How does a small protein get a grip on a surface that is greasy in one place and polar right beside it? That is the problem posed by this site on the phosphocarrier protein HPr from a gammaproteobacterium. Methionines and leucines lie exposed on a helical patch, with histidines, a threonine, an arginine and a glutamate nearby. A binder has to cover the nonpolar part without stranding polar groups that would otherwise be content in water.

The target sequence: MSEPMVIRHCCKIVNNHGLHTRSAAAIVELAKRFQCSIVLSSDKGESDATDMLRLMLLEASIDKEICIEASGEGAKEAVIAMTELIETGFGE

The starting design, a helical minibinder of 91 residues: SSEELARLRKEIAERMLKAAFYVVEMYEYMPPEDVDKFDDRLFRIVKAYAGAKTEDELRKVLEEIDDFLEIIEELYEKAVAAAKKKKKKKQ

Folding the sequences together gives this model.
């Protein structure tokens, strides 16, 4: 029995609106495609990637750092996908 | 009291989630620049919730989210109804 590996990567918010209702919803939808645990964090706190309200409370605006931590099956793929979503400005 | 604070936080959180659902859905029916204004207002309420520490502050946030919900529920219903009319007219 081994501890699950935690994959961590930090990136910056690039869209003008930052982490708002629509972008938080995009994170939740992406996170649901993976079976691993995904946690996002900012200087304001942490949120499970499936918790829309807590994601909004991260209060992440443009140029703020967001860190992604994932563990479990598919964690590396989840971090890559989440990083791409954030770095493309949530497709907006 | 700590029980009242927890009750208020739960009620506000439930309402903010409902409001978030409407805001996300409104992008399907309204120009994005119009919906962005409601998204900005919801975000300000979420920030007020995060900073609220007393019962009085939480009650003010509850009032704000209730007022917001009343507005967006009506707008959403009107937008959906308008979309249905456009669908019938095109047929």
């Amino acid at each position: 029995m081994s501890e699950p590996m935690v994959i961590r990567h930090c990136c910056k918010i690039v869209n003008n609106h930052g982490l708002h209702t629509r972008s938080a919803a995009a994170i939740v939808e992406l996170a649901k495609r993976f079976q691993c645990s995904i946690v996002l964090s900012s200087d304001k706190g942490e949120s499970d990637a499936t918790d829309m309200l807590r994601l909004m409370l991260l209060e992440a605006s443009i140029d703020k750092e967001i860190c992604i931590e994932a563990s479990g099956e598919g964690a590396k793929e989840a971090v890559i996908a989440m990083t791409e979503l954030i770095e493309t400005g949530f497709g907006e | 009291s700590s029980e009242e604070l927890a009750r208020l936080r739960k009620e506000i959180a439930e309402r903010m989630l409902k409001a978030a659902f409407y805001v996300v859905e409104m992008y399907e029916y309204m120009p994005p620049e119009d919906v962005d204004k409601f998204d900005d207002r919801l975000f300000r309420i979420v920030k007020a919730y995060a900073g609220a520490k007393t019962e009085d502050e939480l009650r003010k946030v509850l009032e704000e989210i209730d007022d917001f919900l009343e507005i967006i529920e009506e707008l959403y219903e009107k937008a959906v109804a308008a979309a249905k009319k456009k669908k019938k007219k095109k047929q």

All the structures and binding effects here come from computation, and none from measurement.

At the start, the binder's first helix lays M16, L17 and A20 against the target's M52 and L53, while its V23, V24 and Y27 meet the target's T21 and R22. On the binder's second helix, D36 sits by the target's H17, and D39 hydrogen-bonds to the target's H20 and T21. Farther along, V46, K47 and A50 face the target's M56, L57 and E59. Every change is made to the binder, and each trial builds on the best design so far and is compared with it.

What does D36M do on the binder's second helix?

Prediction: Computed binding goes up. Both the old aspartate and the new methionine rest against H17, in a target loop, so the partner stays the same while the chemistry differs. The aspartate makes no hydrogen bond to the histidine, and partly covering a charge without pairing it is costly. A flexible, nonpolar methionine probably suits the ring better. M36 is carried forward.

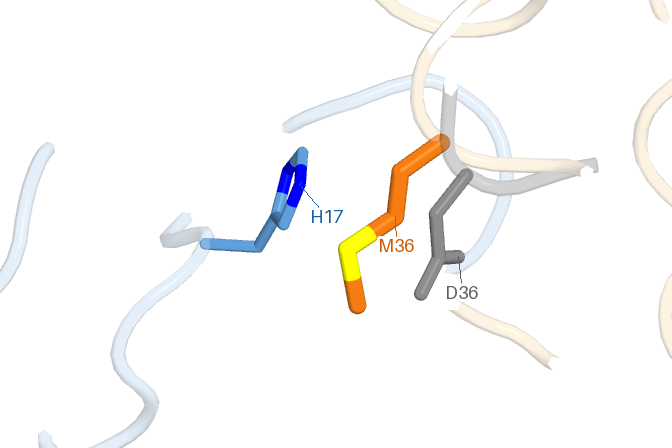
D36M beside the target's H17, with the old side chain in gray, the new one in orange and target residues in blue. Only one of the repeated predictions is pictured each time, with dashes for its possible hydrogen bonds; a bond that most other predictions lack is treated as absent in the text.

How does the design respond to D39T + D40S + V46I, all on the second helix?

Prediction: The loss is large, and the binder can no longer be placed on the target with confidence. Beforehand, D39 touches the target's H20 and T21 and hydrogen-bonds to T21, including its backbone. V46 lies against the target's L57, and D40 has no lasting partner. Threonine may be unable to reproduce the aspartate's bonds, which makes D39T a plausible suspect, but the three changes cannot be separated. None is kept.

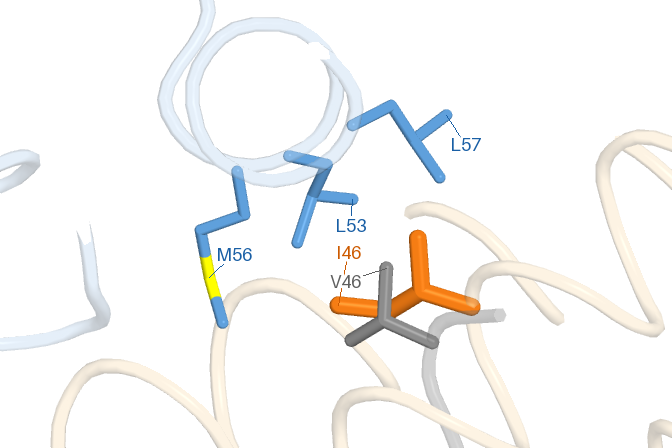
V46I with the target's L53, M56 and L57.

What comes of A13L + L17R + D40S?

Prediction: This design underperforms in silico, although it gains contacts. On the first helix, L13 rests on the target's L53, which alanine only grazes. R17 still touches L53 and adds a salt bridge to the target's D51, while position 40 remains out of contact. Elsewhere, the binder's V24 picks up the target's M52, but its A50 loses the target's L57. Putting a charge beside the nonpolar patch may cost more than the salt bridge repays, or the added bulk may shift the binder. All three changes are dropped.

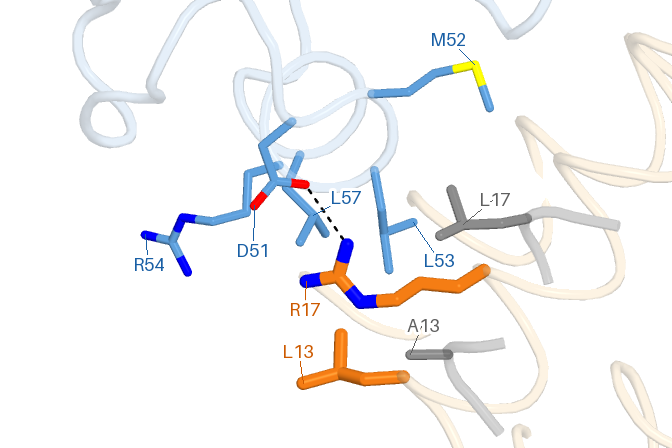
L17R and A13L near the target's D51, M52, L53, R54 and L57.

What happens with V46L alone?

Prediction: There is a predicted gain. In the best design so far, valine at this second-helix position reaches only the target's L57, whereas leucine reaches L53 and M56 as well. Leucine is a carbon longer and branches farther from the backbone, which likely lets it settle among these nonpolar side chains. It is also generally more comfortable in a helix than valine. L46 joins M36 in the design.

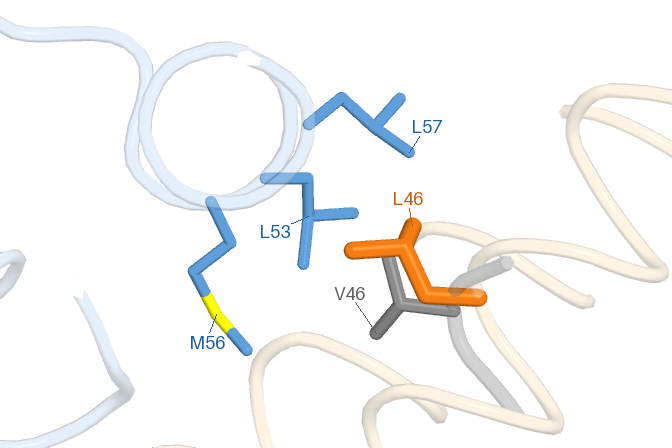
V46L with the target's L53, M56 and L57.

How does M16L + V24A + E28D, on the first helix, compare?

Prediction: The combination outperforms the best design so far in silico. L16 keeps the methionine's contact with the target's L53. A24 gives up the valine's contact with the target's A25, stays against T21 and gains a backbone hydrogen bond to R22. D28 preserves the glutamate's salt bridge to R22 with a shorter side chain, and the binder's L17 now touches the target's M52.

Each new side chain is shorter or smaller than the one it replaces, so the helix may be nestling closer to the target. That is an inference about the group, and no single change can claim the credit. All three are carried forward.

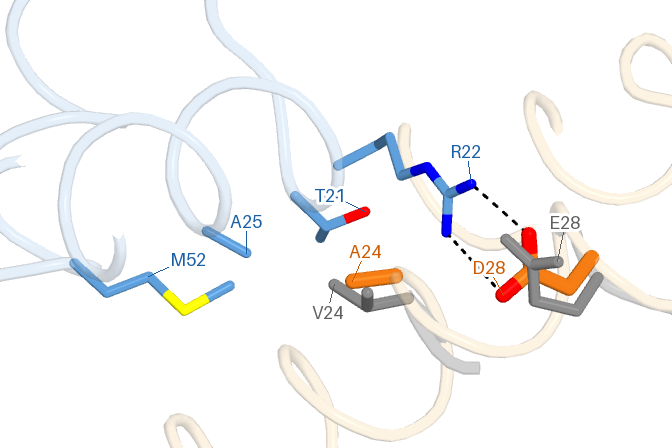
V24A and E28D with the target's T21, R22, A25 and M52.

What does M36I do at the position facing the target's H17?

Prediction: Computed binding stays about level. Isoleucine leans on the histidine as methionine does, despite being branched and lacking sulfur. Since methionine beats aspartate here in silico and isoleucine matches methionine, nonpolar character seems to matter more than exact shape. M36 stays.

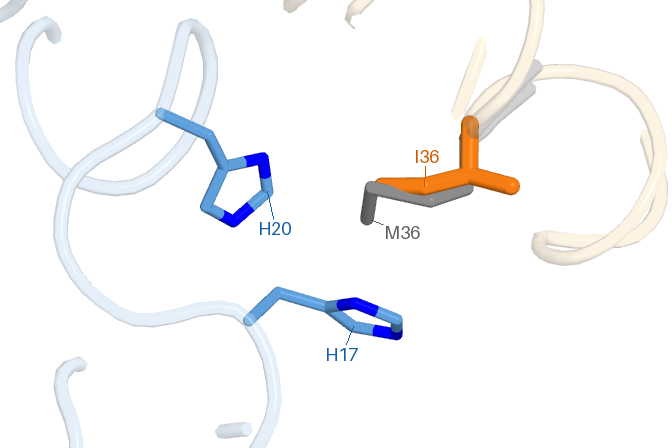
M36I near the target's H17 and H20.

Where does A13T + P32D + D39N leave the design?

Prediction: Computed binding goes down. T13, like the alanine before it, only brushes the target's L53. D32, on the second helix, comes just within reach of the target's H17, where proline has no regular contact. N39 keeps the hydrogen bonds to the target's T21 and its backbone, but loses both the hydrogen bond and the close contact with H20. The binder's L17 also slips away from the target's M52.

Asparagine has nearly the shape of aspartate but no charge, and one of its oxygens is replaced by a hydrogen-bond donor. Losing the link to H20 is a reasonable explanation, though the accompanying changes could contribute. The set is discarded.

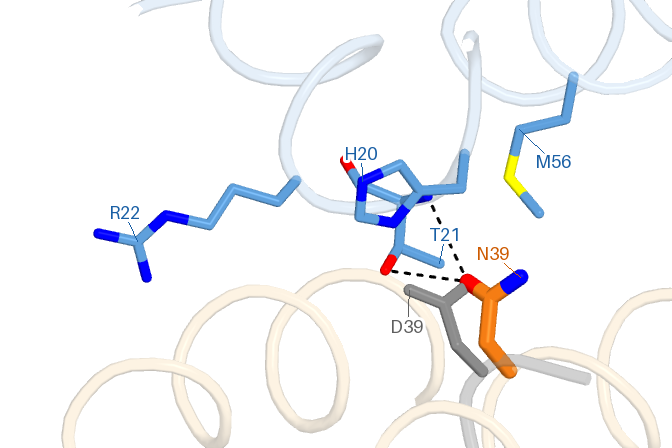
D39N with the target's H20, T21, R22 and M56.

What is the effect of A6R + E25G + Y27F on the first helix?

Prediction: The design performs much as before in silico. Position 6 has no regular target partner with either residue, and position 25 only skims the target's R22 as glutamate or glycine. Y27F removes the hydroxyl that hydrogen-bonds to the target's H20, but the ring remains against H20 and R22. Either that bond is worth little or the other changes offset its loss. These changes are not adopted.

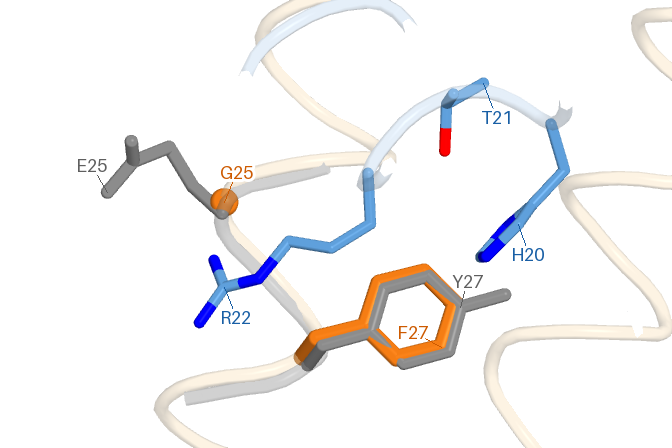
Y27F and E25G near the target's H20, T21 and R22.

What about M30Y, in the loop between the binder's first two helices?

Prediction: No real gain or loss emerges. Neither methionine nor tyrosine holds a contact with the target from here, so the aromatic ring has nothing new to offer the interface. M30 remains.

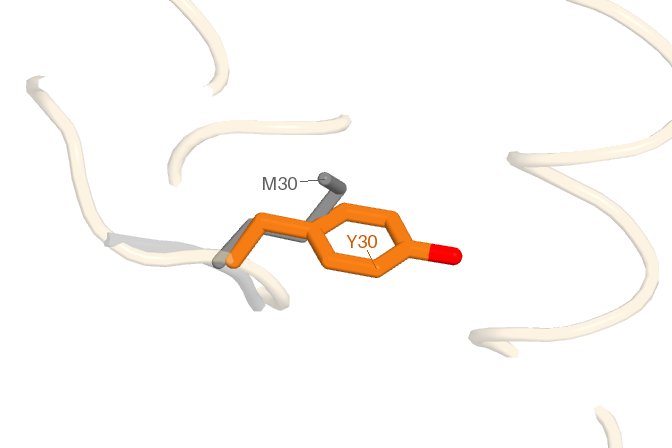
M30Y, with no target residue close enough to be drawn.

Does E11Q, on the first helix, make a difference?

Prediction: Computed binding is essentially unchanged. The swap removes a negative charge while keeping the side chain's size, but neither residue engages the target. The design keeps E11.

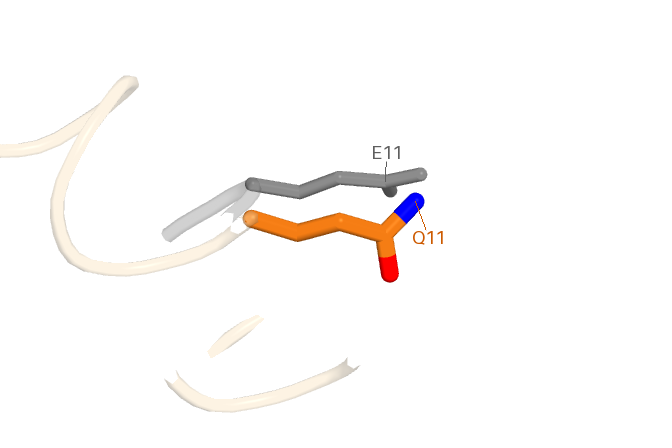
E11Q, with no target residue near enough to show.

How does V23L fare on the same helix?

Prediction: The two designs are about even in silico. Valine and leucine both sit against the target's T21, and the longer side chain finds no further partner. The same swap at position 46 reaches additional nonpolar residues, which suggests that extra length pays only where there is more surface to cover. V23 is retained.

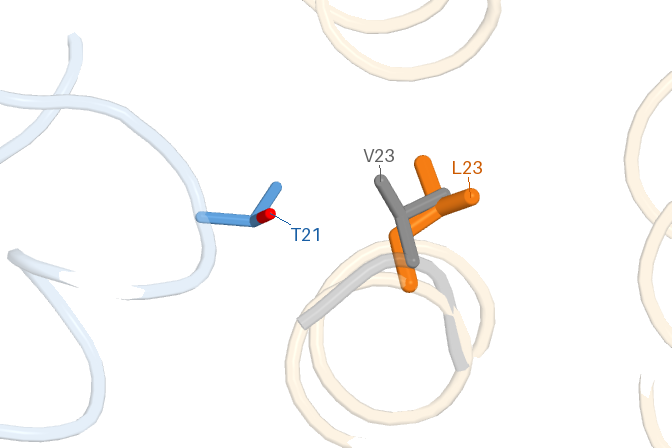
V23L beside the target's T21.

What follows from A50V on the second helix?

Prediction: Computed binding holds steady. Alanine already touches the target's L57, and valine touches that residue and nothing else. There appears to be room for the extra methyl groups, but little reward for them. A50 stays in place.

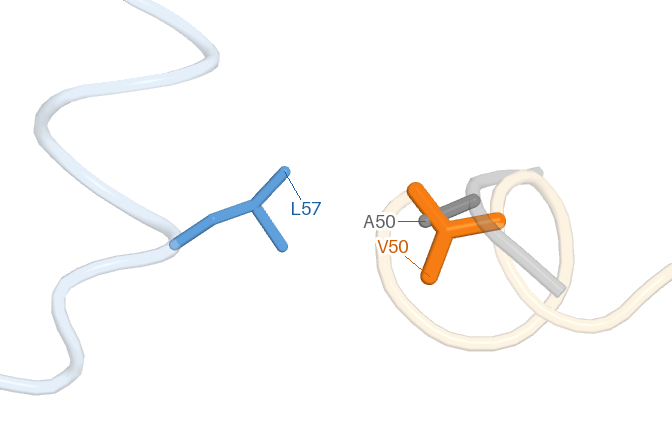
A50V beside the target's L57.

What does Y27F do on its own?

Prediction: It is roughly neutral in silico. The hydrogen bond to the target's H20 disappears again, and the ring still lies against H20 and R22. With no other change to mask it, this suggests that the hydroxyl adds little, perhaps because water can take its place. The design continues with Y27.

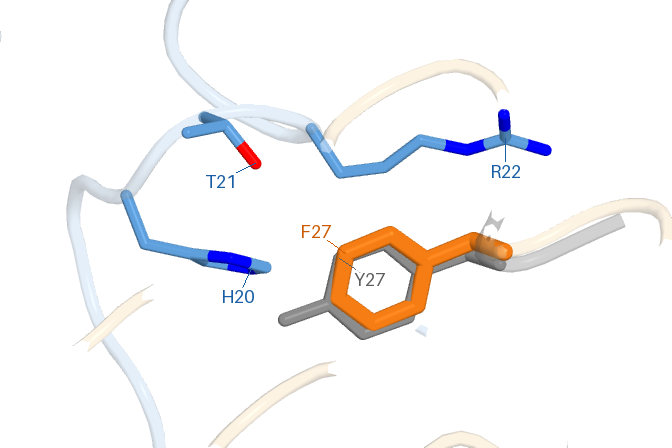
Y27F with the target's H20, T21 and R22.

How does E4I, near the start of the first helix, affect things?

Prediction: Computed binding hardly moves. Position 4 is away from the interface with either side chain, and a nonpolar group cannot cover target surface that it does not reach. E4 is left as it is.

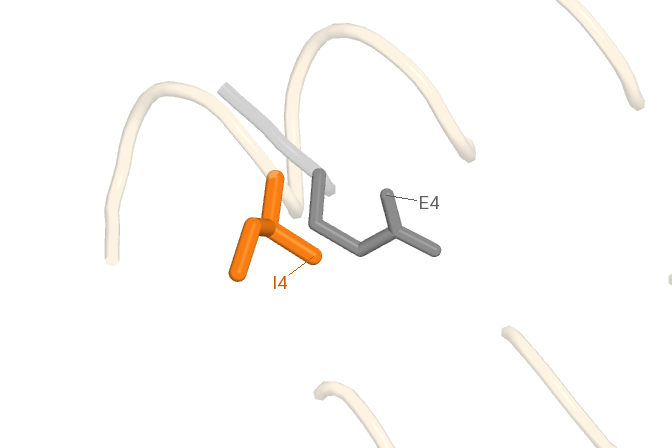
E4I, with no target residue within drawing range.

What does E25G + F68Y + E74K bring?

Prediction: The result is close to a tie in silico. Glycine at position 25 loses the glutamate's faint contact with the target's R22. Positions 68 and 74 are on the binder's third helix and have no regular contact with the target before or after. Even the charge reversal at 74 comes with no evident net effect, and none of the three is taken up.

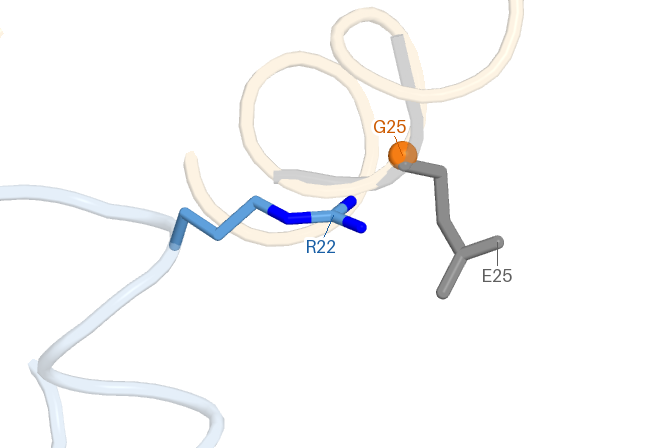
E25G near the target's R22.

What happens when L16F + A20Y + L46Y puts aromatic rings on the first two helices?

Prediction: Computed binding goes down sharply, and no reliable bound arrangement is found. In the best design so far, L16 meets the target's L53, A20 meets M52, and L46 sits among L53, M56 and L57. All three replacements are bulkier and more rigid, and the tyrosines bring polar hydroxyls to a nonpolar patch. Crowding is the likely cause, although there are no dependable new contacts to show which ring is responsible. The changes are rejected.

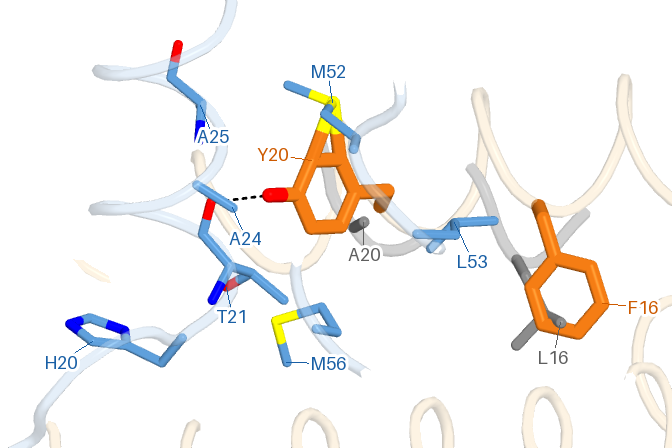
A20Y and L16F near the target's H20, T21, A24, A25, M52, L53 and M56.

The best design overall carries M16L + V24A + E28D + D36M + V46L. It shows a large predicted gain over the start, and its interface is modelled with confidence.

Its sequence: SSEELARLRKEIAERLLKAAFYVAEMYDYMPPEDVMKFDDRLFRILKAYAGAKTEDELRKVLEEIDDFLEIIEELYEKAVAAAKKKKKKKQ

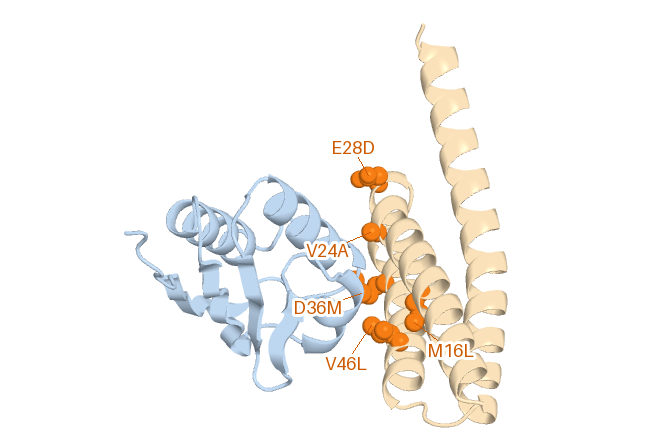
The whole final complex, with the target in pale blue, the binder in pale orange and side chains that differ from the start as orange spheres.

For the target's M52, L53, M56 and L57, the predictions favor a closely fitted nonpolar cover. The binder's L16, L17, A20, F21, F43, L46 and A50 supply it, with leucine preferred to valine at 46. Against the target's H17, they favor a nonpolar residue at binder position 36, either methionine or isoleucine.

Around the polar part of the site, the favored design keeps D39 hydrogen-bonded to the target's H20 and T21. Both designs that replace it underperform in silico, though each carries other changes. Valine or leucine at binder position 23 and alanine at 24 sit against T21, and a ring at 27 covers H20 and R22 with or without its hydroxyl. Salt bridges link the binder's D28 to the target's R22, and its K47 to the target's E59.

The predictions argue against crowding positions 16, 20 and 46 with aromatic rings all at once, and they suggest caution about adding bulk at 13 together with charge at 17. Changes confined to positions that do not reach the target offer no predicted benefit.